Single changes to a minibinder against CheW

The target was the chemotaxis protein CheW from a Clostridiaceae bacterium. Its site combined a helical patch of charged residues and isoleucines with strands that offered more isoleucines among polar side chains.

Target sequence: MSRYFKDDAGELAKKEEEIINTSYLLFTVSDKILALPIINVNVIIQRPELVTIPDMPPYISGLTNYLSRIYPVMDTRKRFNMSKVEYGERTPVILITSDENLNMGIIVDDIVDIKTVDDNKILDVPEEKTGFFNRFVKGFFHIENDNLAYIIDCDALFVTEKEYIMEINELEPESVNGGKSDVEEVKQ

Starting binder, 63 residues: MSLEKIVDLRINILDTPGIKPTSLTLEEAKIFMRKKPDWEGYVEDEDGEYEFDEEKGDFVKIN

Here is the predicted structure of the unmutated complex.
């Protein structure tokens, strides 16, 4: 195996980088199939216990501690102005880091697939499209059965709450752990 | 090595039911696993199960 490769670390590294940069996690929210670049996906967990605090934005469901990091968790249906559903204990939450280094979780309906997609098959959203959902989309591509997958712009998801998320990302895990959820004690 | 060999792969992303990508090759799977150290990858064939080993950068049989 190793003798079959030319031992050119630069060429092999370029090929691997191309694959990871053109790969997407596919998931559903309501009637839409959405995609996130794999590079923005940290992990997927089942819906964790959430801690609520005063003055949260309306589409943030709460905070969770995952591996010593505090994530605000977004209700993605609410973010997109979609109809409500009852979430279960097995409902997926995708933990993501945006290109601007903001950490957040998003609640989604279901996880579908991982696909590598050629750049020449990614279509741009026309500039004249004005629907609220389209504000969060940076492209789309065709998948089976005439379906579309919409590539989500992680930074657009967070744009109105950027400073809130930055503050939450700096909290100490102890302020949300245990039976004491009084964040006011972690003042400075 | 064949980049076109499709494998029966299951990728677990911590505590979630595994994702079974429909068209990944073994080499693509190794690339994902090398770039995502917090992910767990499993390959299954007629001889048993293999788990991705981060130190070796390859799948290793776990029986």
């Amino acid at each position: 195996m190793s003798r079959y490769f030319k031992d050119d670390a630069g060429e092999l590294a370029k090929k691997e980088e191309e694959i990871i940069n053109t790969s997407y996690l596919l998931f559903t929210v309501s009637d839409k199939i959405l995609a996130l670049p794999i590079i923005n996906v940290n992990v997927i967990i089942q819906r964790p216990e959430l801690v609520t605090i005063p003055d949260m934005p309306p589409y943030i469901s709460g905070l969770t501690n995952y591996l010593s990091r505090i994530y605000p968790v977004m209700d993605t249906r609410k973010r997109f102005n979609m109809s409500k559903v009852e979430y279960g204990e097995r409902t997926p939450v995708i933990l993501i880091t945006s290109d601007e280094n903001l950490n957040m979780g998003i609640i989604v309906d279901d996880i579908v697939d991982i696909k590598t997609v050629d750049d020449n098959k990614i279509l741009d959203v026309p500039e004249e499209k004005t629907g609220f959902f389209n504000r969060f989309v940076k492209g789309f591509f065709h998948i089976e059965n005439d379906n579309l997958a919409y590539i989500i712009d992680c930074d657009a998801l967070f744009v109105t709450e950027k400073e809130y998320i930055m503050e939450i990302n700096e909290l100490e895990p102890e302020s949300v752990n245990g039976g004491k959820s009084d964040v006011e004690e972690v003042k400075q | 090595m064949s980049l076109e060999k499709i494998v029966d792969l299951r990728i677990n992303i911590l505590d979630t039911p595994g994702i079974k990508p429909t068209s990944l090759t073994l080499e693509e799977a190794k690339i994902f696993m090398r770039k995502k150290p917090d992910w767990e990858g499993y390959v299954e064939d007629e001889d048993g199960e293999y788990e991705f080993d981060e130190e070796k950068g390859d799948f290793v049989k776990i029986n």

At the start, the binder's helix lay against target E16, E17, I19 and I20, while its strands reached target I44, I111 and I114. All structures and binding effects described here were computed, and none was measured. Each change was made to the template, meaning the best design up to that point.

1. M1I changed the binder's first residue, a loop methionine with no steady hold on the target. The predicted effect on binding was a decrease, and the starting design remained the template. The variant could not be placed on the target with confidence, and the contacts did not explain why this terminal position mattered.

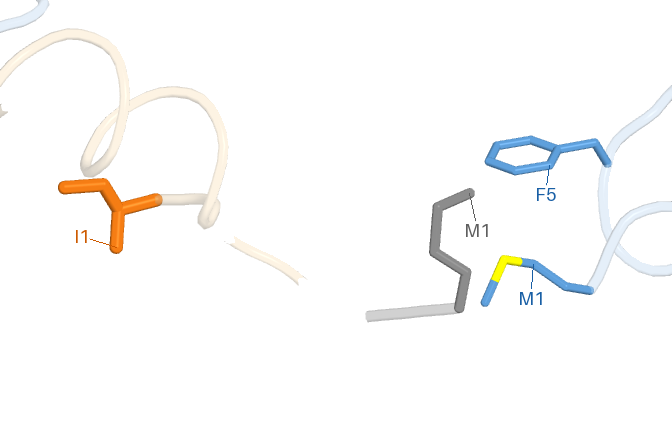
M1I, with the variant laid onto the earlier design's pose, showing the old side chain in gray, the new one in orange, and target M1 and F5 in blue. Here and below, any dashes link polar atoms that lie close in one sampled model; the discussion ignores those that don't recur across predictions.

2. F32L replaced a helix phenylalanine that rested against target I20, S23 and I114. Predicted binding was better than the template's, and F32L was carried forward. Of those partners, the leucine kept only I20, so added contact was not the explanation. A smaller, more flexible hydrophobic side chain may simply have fitted more easily between the target's helix and strand.

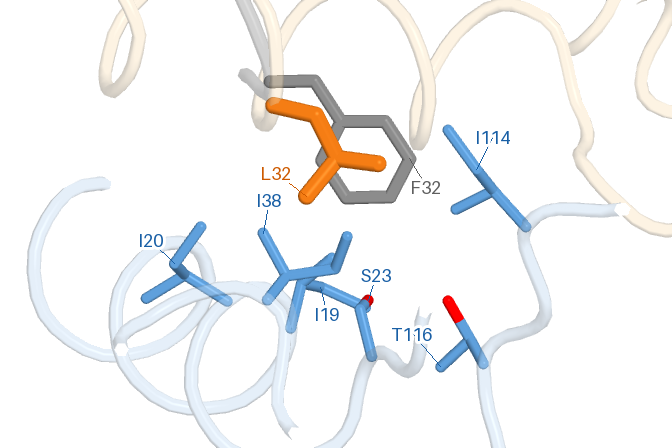
F32L, with target I19, I20, S23, I38, I114 and T116.

3. D38N removed the charge from a loop aspartate that only grazed target V43. Engagement with the target was predicted to be preserved, and the template was left as it was. The asparagine made no lasting contact, which suggested that this position lay too far toward the rim for the choice between acid and amide to matter.

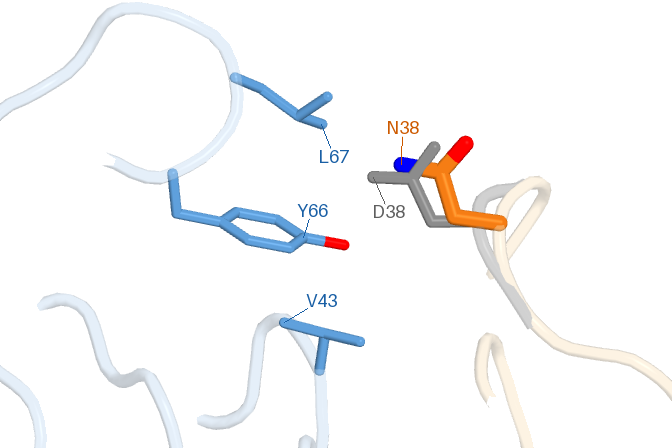
D38N, with target V43, Y66 and L67.

4. I11V shortened an isoleucine in the binder's first strand that, in this template, just brushed target I114. With I11V in place, the target was engaged about as well as before in the model, and the change was not kept. The valine packed against I114. Nearby, binder T22 gave up its hydrogen bonds to target D113 and settled on I114, while binder S23 gained backbone hydrogen bonds with both. These gains and losses may have cancelled.

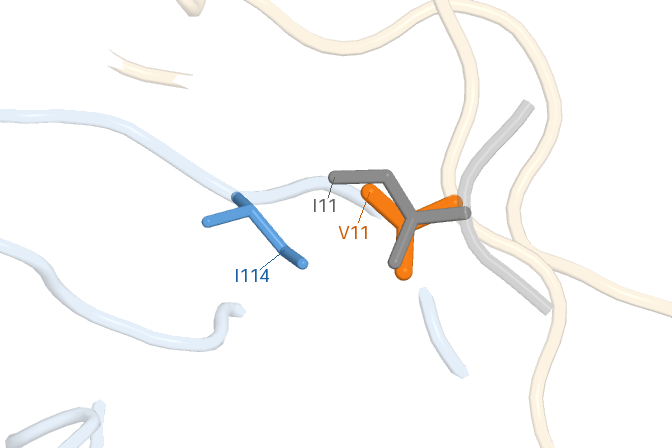
I11V, with target I114.

5. R34A cut back a helix arginine that formed a salt bridge with target E16. The variant was expected to bind much as before, so the template kept its arginine. The alanine had no steady target contact, and elsewhere binder L24 picked up packing against target K115. The salt bridge was probably worth little on balance, as is common for ion pairs that compete with water.

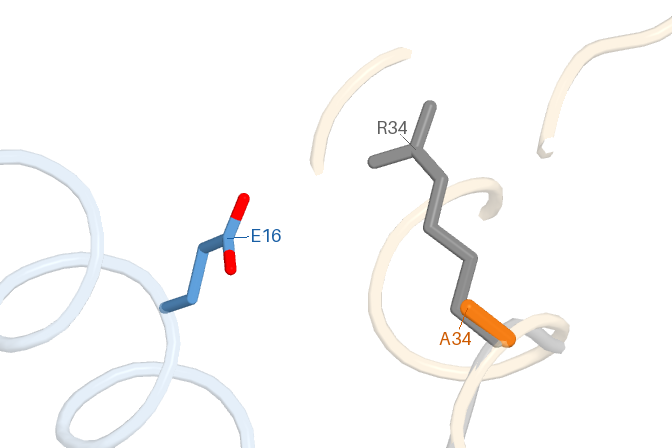
R34A, with target E16.

6. T16I replaced a threonine in the binder's second strand that lay against target I44 and Q46. The computed effect on binding was essentially nil, and the template stood. The isoleucine retained both neighbours and added target I45. Trading the hydroxyl for a little more hydrocarbon thus widened the contact, but apparently too modestly to count.

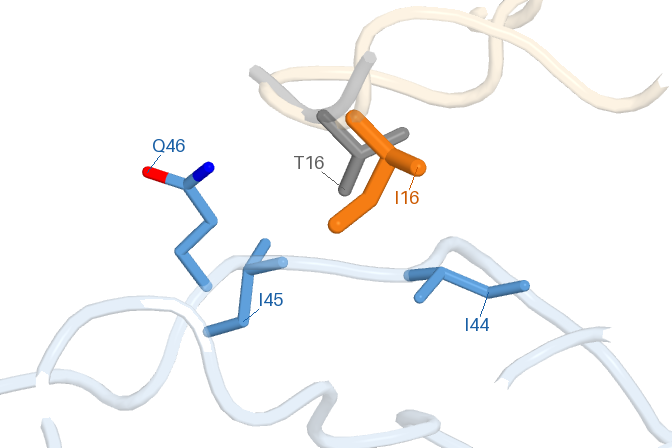
T16I, with target I44, I45 and Q46.

7. I11R put a long, charged side chain in place of the first-strand isoleucine that lightly touched target I114. Predicted binding was far worse than the template's, and the change was dropped. No reliable pose emerged. Since valine had been tolerated here, the likely trouble was the arginine's charge or length beside a hydrophobic target residue, although a disturbance of the binder's own fold was also possible.

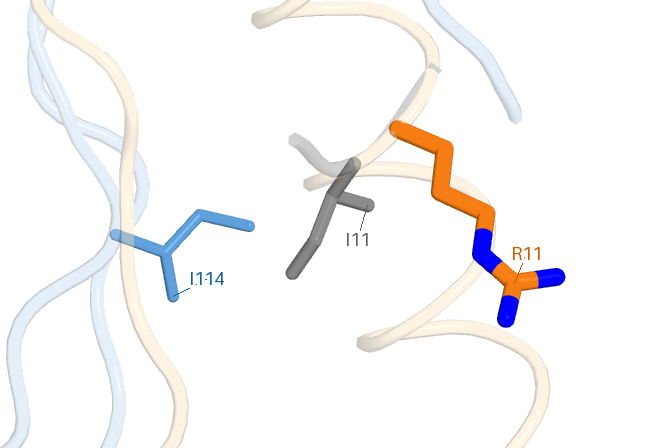
I11R, with target I114.

8. L24S exchanged a loop leucine, packed against target I114, for a small polar residue. Engagement was predicted to be impaired, and the leucine stayed. The serine made only glancing contact with I114. It probably lacked the reach and the nonpolar surface with which leucine had helped to cover that isoleucine.

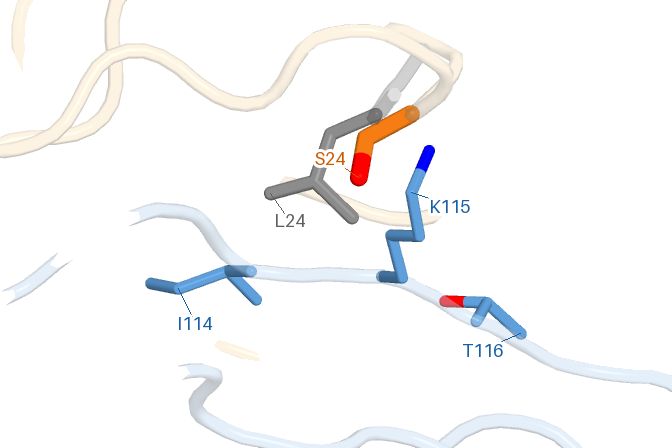
L24S, with target I114, K115 and T116.

9. R34F put an aromatic ring at the helix position whose arginine paired with target E16. With R34F in place, modelled engagement was far poorer than the template's, and the change was discarded. The complex was too uncertain for new contacts to be read. Loss of the salt bridge was unlikely to be the whole cause, because alanine had also removed it. More plausibly, a bulky hydrophobic ring was ill suited to the acidic surface around target E16 and E17.

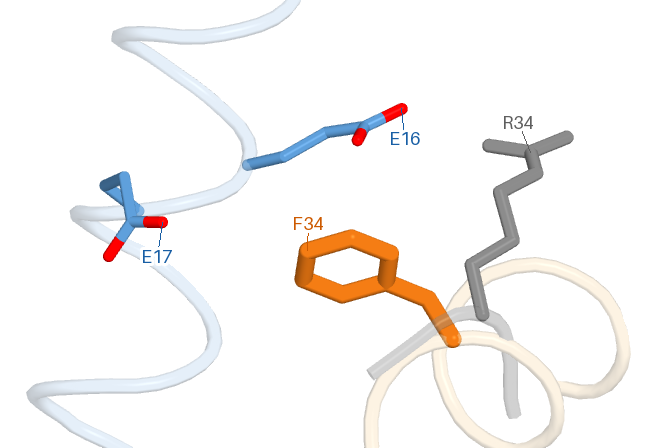
R34F, with the variant laid onto the earlier design's pose, beside target E16 and E17.

10. L24K replaced the loop leucine on target I114 with a lysine. The variant was expected to bind less avidly, and the template was unchanged. The lysine still lay against I114 and added a hydrogen bond to target T116. Binder E27 gained a salt bridge with target K15, while binder E28 lost its packing on T116. Taken with the serine result, this suggested that the position needed a properly hydrophobic side chain, for which new polar contacts were no substitute.

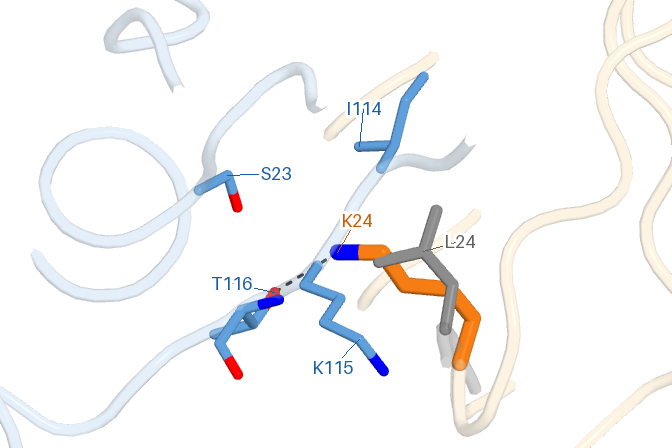
L24K, with target S23, I114, K115 and T116.

11. T16Y introduced a large aromatic residue where the second-strand threonine touched target I44 and Q46. The predicted effect was an increase in binding, and the template became F32L+T16Y. The tyrosine kept both contacts, extended to target P92 and I111, and formed a hydrogen bond with target D110. Isoleucine had reached none of these new partners, so the benefit probably came from the ring spanning more of the surface, perhaps with help from its hydroxyl.

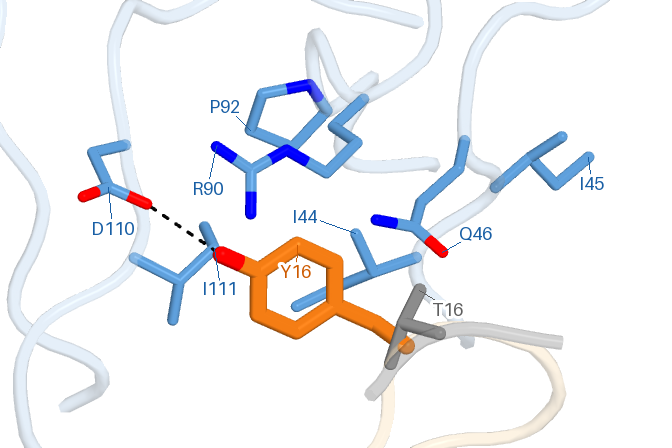
T16Y, with target I44, I45, Q46, R90, P92, D110 and I111.

12. I19P placed a proline in the binder's second strand, where isoleucine had packed against target I111, D113 and I114. Computed binding was worse than the template's, and the isoleucine was retained. The proline had no steady target contact, and binder T22 lost its packing on D113 and its hydrogen bonds to target K115 and E144. New contacts of binder Y16 with target I45 and binder L32 with target I20 did not compensate. Proline lacks a backbone amide hydrogen, so it may have distorted the strand as well as removing a hydrophobic contact.

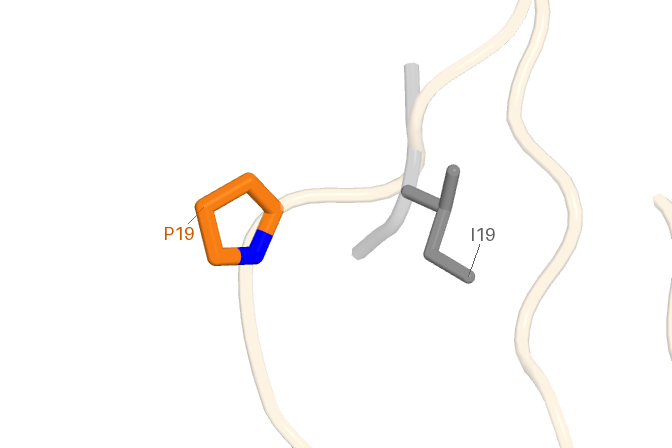
I19P, with the old binder laid onto the new pose and no target residue near enough to be drawn.

13. I31V trimmed a helix isoleucine that sat against target E16, I19 and I20. The binder's hold on the target was predicted to be preserved, and the change was not adopted. The valine kept E16 and I19 but no longer reached I20, which suggested that this part of the contact was dispensable.

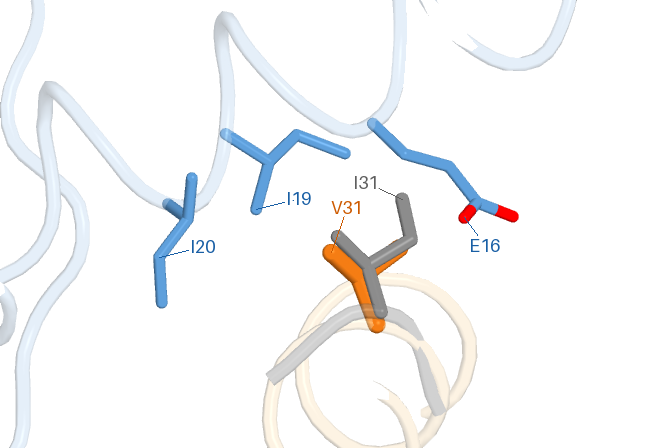
I31V, with target E16, I19 and I20.

14. S23P replaced a binder loop serine that was hydrogen bonded to target K115. With S23P in place, the target was engaged far less well in the prediction, and the serine stayed. The variant had no dependable placement on the target. Proline removed both the hydroxyl and the backbone amide hydrogen, and it restricts backbone geometry. Any of these could have kept the loop from fitting along the target's strand.

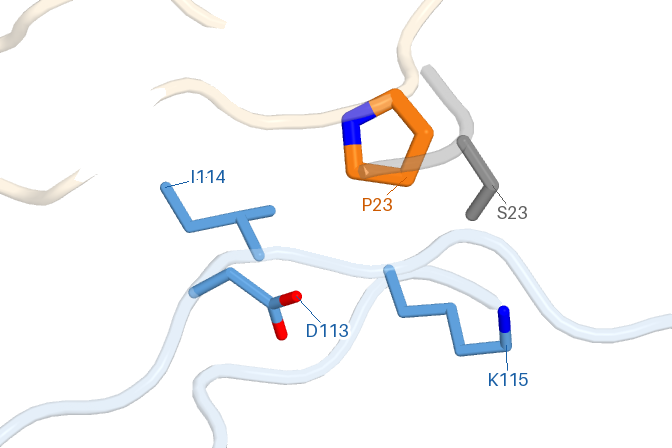
S23P, with target D113, I114 and K115.

15. I31L moved the branch point of the helix side chain that contacted target E16, I19 and I20. The variant was expected to bind about as avidly as before, and the template kept isoleucine. The leucine touched target K15, E16 and I19. Binder K35 gained packing against E16, while binder R34 lost its salt bridge to that residue and binder L24 lost contact with target I114. Together with the valine result, this pointed to a position that accepted aliphatic side chains of several shapes.

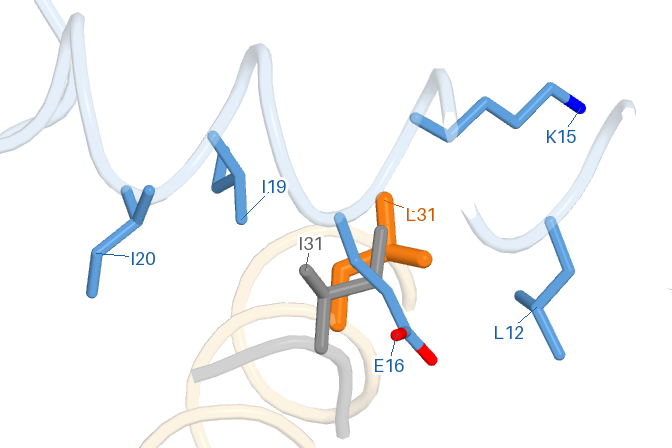
I31L, with target L12, K15, E16, I19 and I20.

16. P21V replaced a second-strand proline that only skimmed target D113 and I114. The predicted effect was a large increase in binding, and P21V joined the template. The valine packed against I114, binder S23 gained a hydrogen bond to D113 and packing on target K15's strand counterpart, K115, and binder Y16 reached target I45. Contacts of binder I11 with target I114 and binder L14 with target V43 were lost, as was the hydrogen bond from Y16 to target D110. Valine favors strand geometry and restores a backbone amide hydrogen, so it probably helped seat the adjoining loop while covering I114.

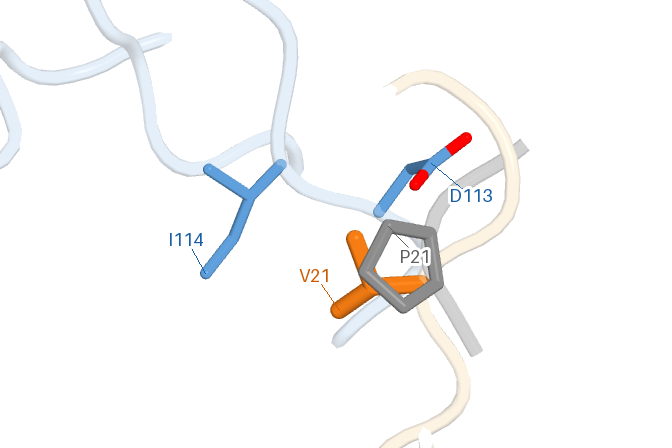
P21V, with target D113 and I114.

17. S23R put an arginine in place of the binder loop serine, which now made backbone and side-chain hydrogen bonds with target D113 and lay against target K115. Predicted binding was far worse than the template's, and the change was rejected. The pose shifted, leaving the arginine without a steady partner. Binder T22 lost its hydrogen bonds to D113, and binder Y16 left target I45 and regained its bond to target D110. Binder L14 and I19 picked up target V43 and I111, respectively. As with proline, the loop seemed to need its small serine, and arginine's bulk or its charge beside K115 may have pushed it away.

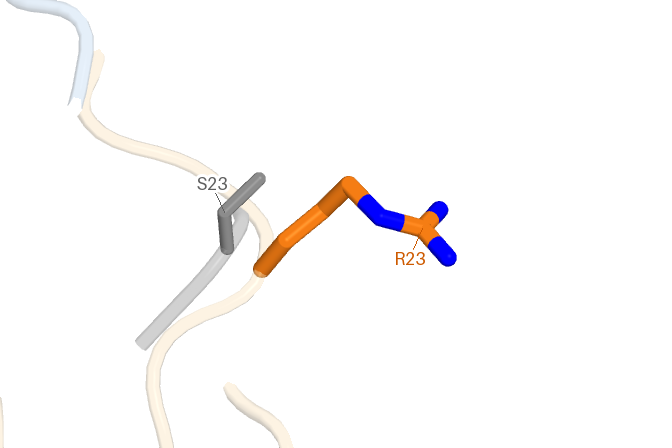
S23R, with the old binder laid onto the new pose and no target residue near enough to be drawn.

The best design was F32L+T16Y+P21V. It was predicted to bind far better than the starting design, and its interface was modelled with confidence.

Final sequence: MSLEKIVDLRINILDYPGIKVTSLTLEEAKILMRKKPDWEGYVEDEDGEYEFDEEKGDFVKIN

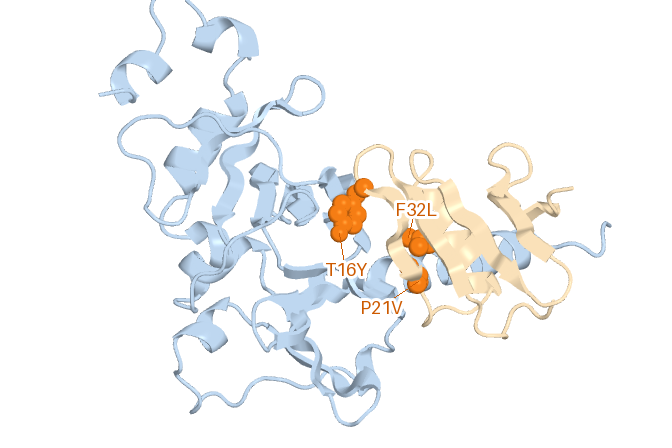
The whole final complex, with the target in pale blue, the binder in pale orange and the side chains changed by F32L+T16Y+P21V as orange spheres.

Overall, the predictions favored hydrophobic cover for target I114, supplied in the final model by binder V21, L24 and L32, with leucine preferred to phenylalanine at position 32. Beside that cluster they favored a small polar loop, in which binder T22 and S23 hydrogen bonded to target D113. At binder position 16 they favored tyrosine, large enough to span target I44, I45, Q46, P92 and I111. Its hydrogen bond to target D110 was absent from the best design and appeared optional.

Against the target's helix, binder position 31 accepted isoleucine, valine or leucine, and position 34 accepted arginine or alanine. Binder I13, D15, E27, E28, K35, K36 and W39 also contacted the target but were never varied, so their preferences remained unknown. The predictions argued against proline at binder positions 19, 21 and 23, arginine at 11 or 23, serine or lysine at 24, phenylalanine at 34 and, for no evident reason, isoleucine at position 1. Above all, they favored a proline-free strand and loop running along target D113 to K115, with aliphatic side chains on the isoleucine and small hydroxyl side chains on the aspartate.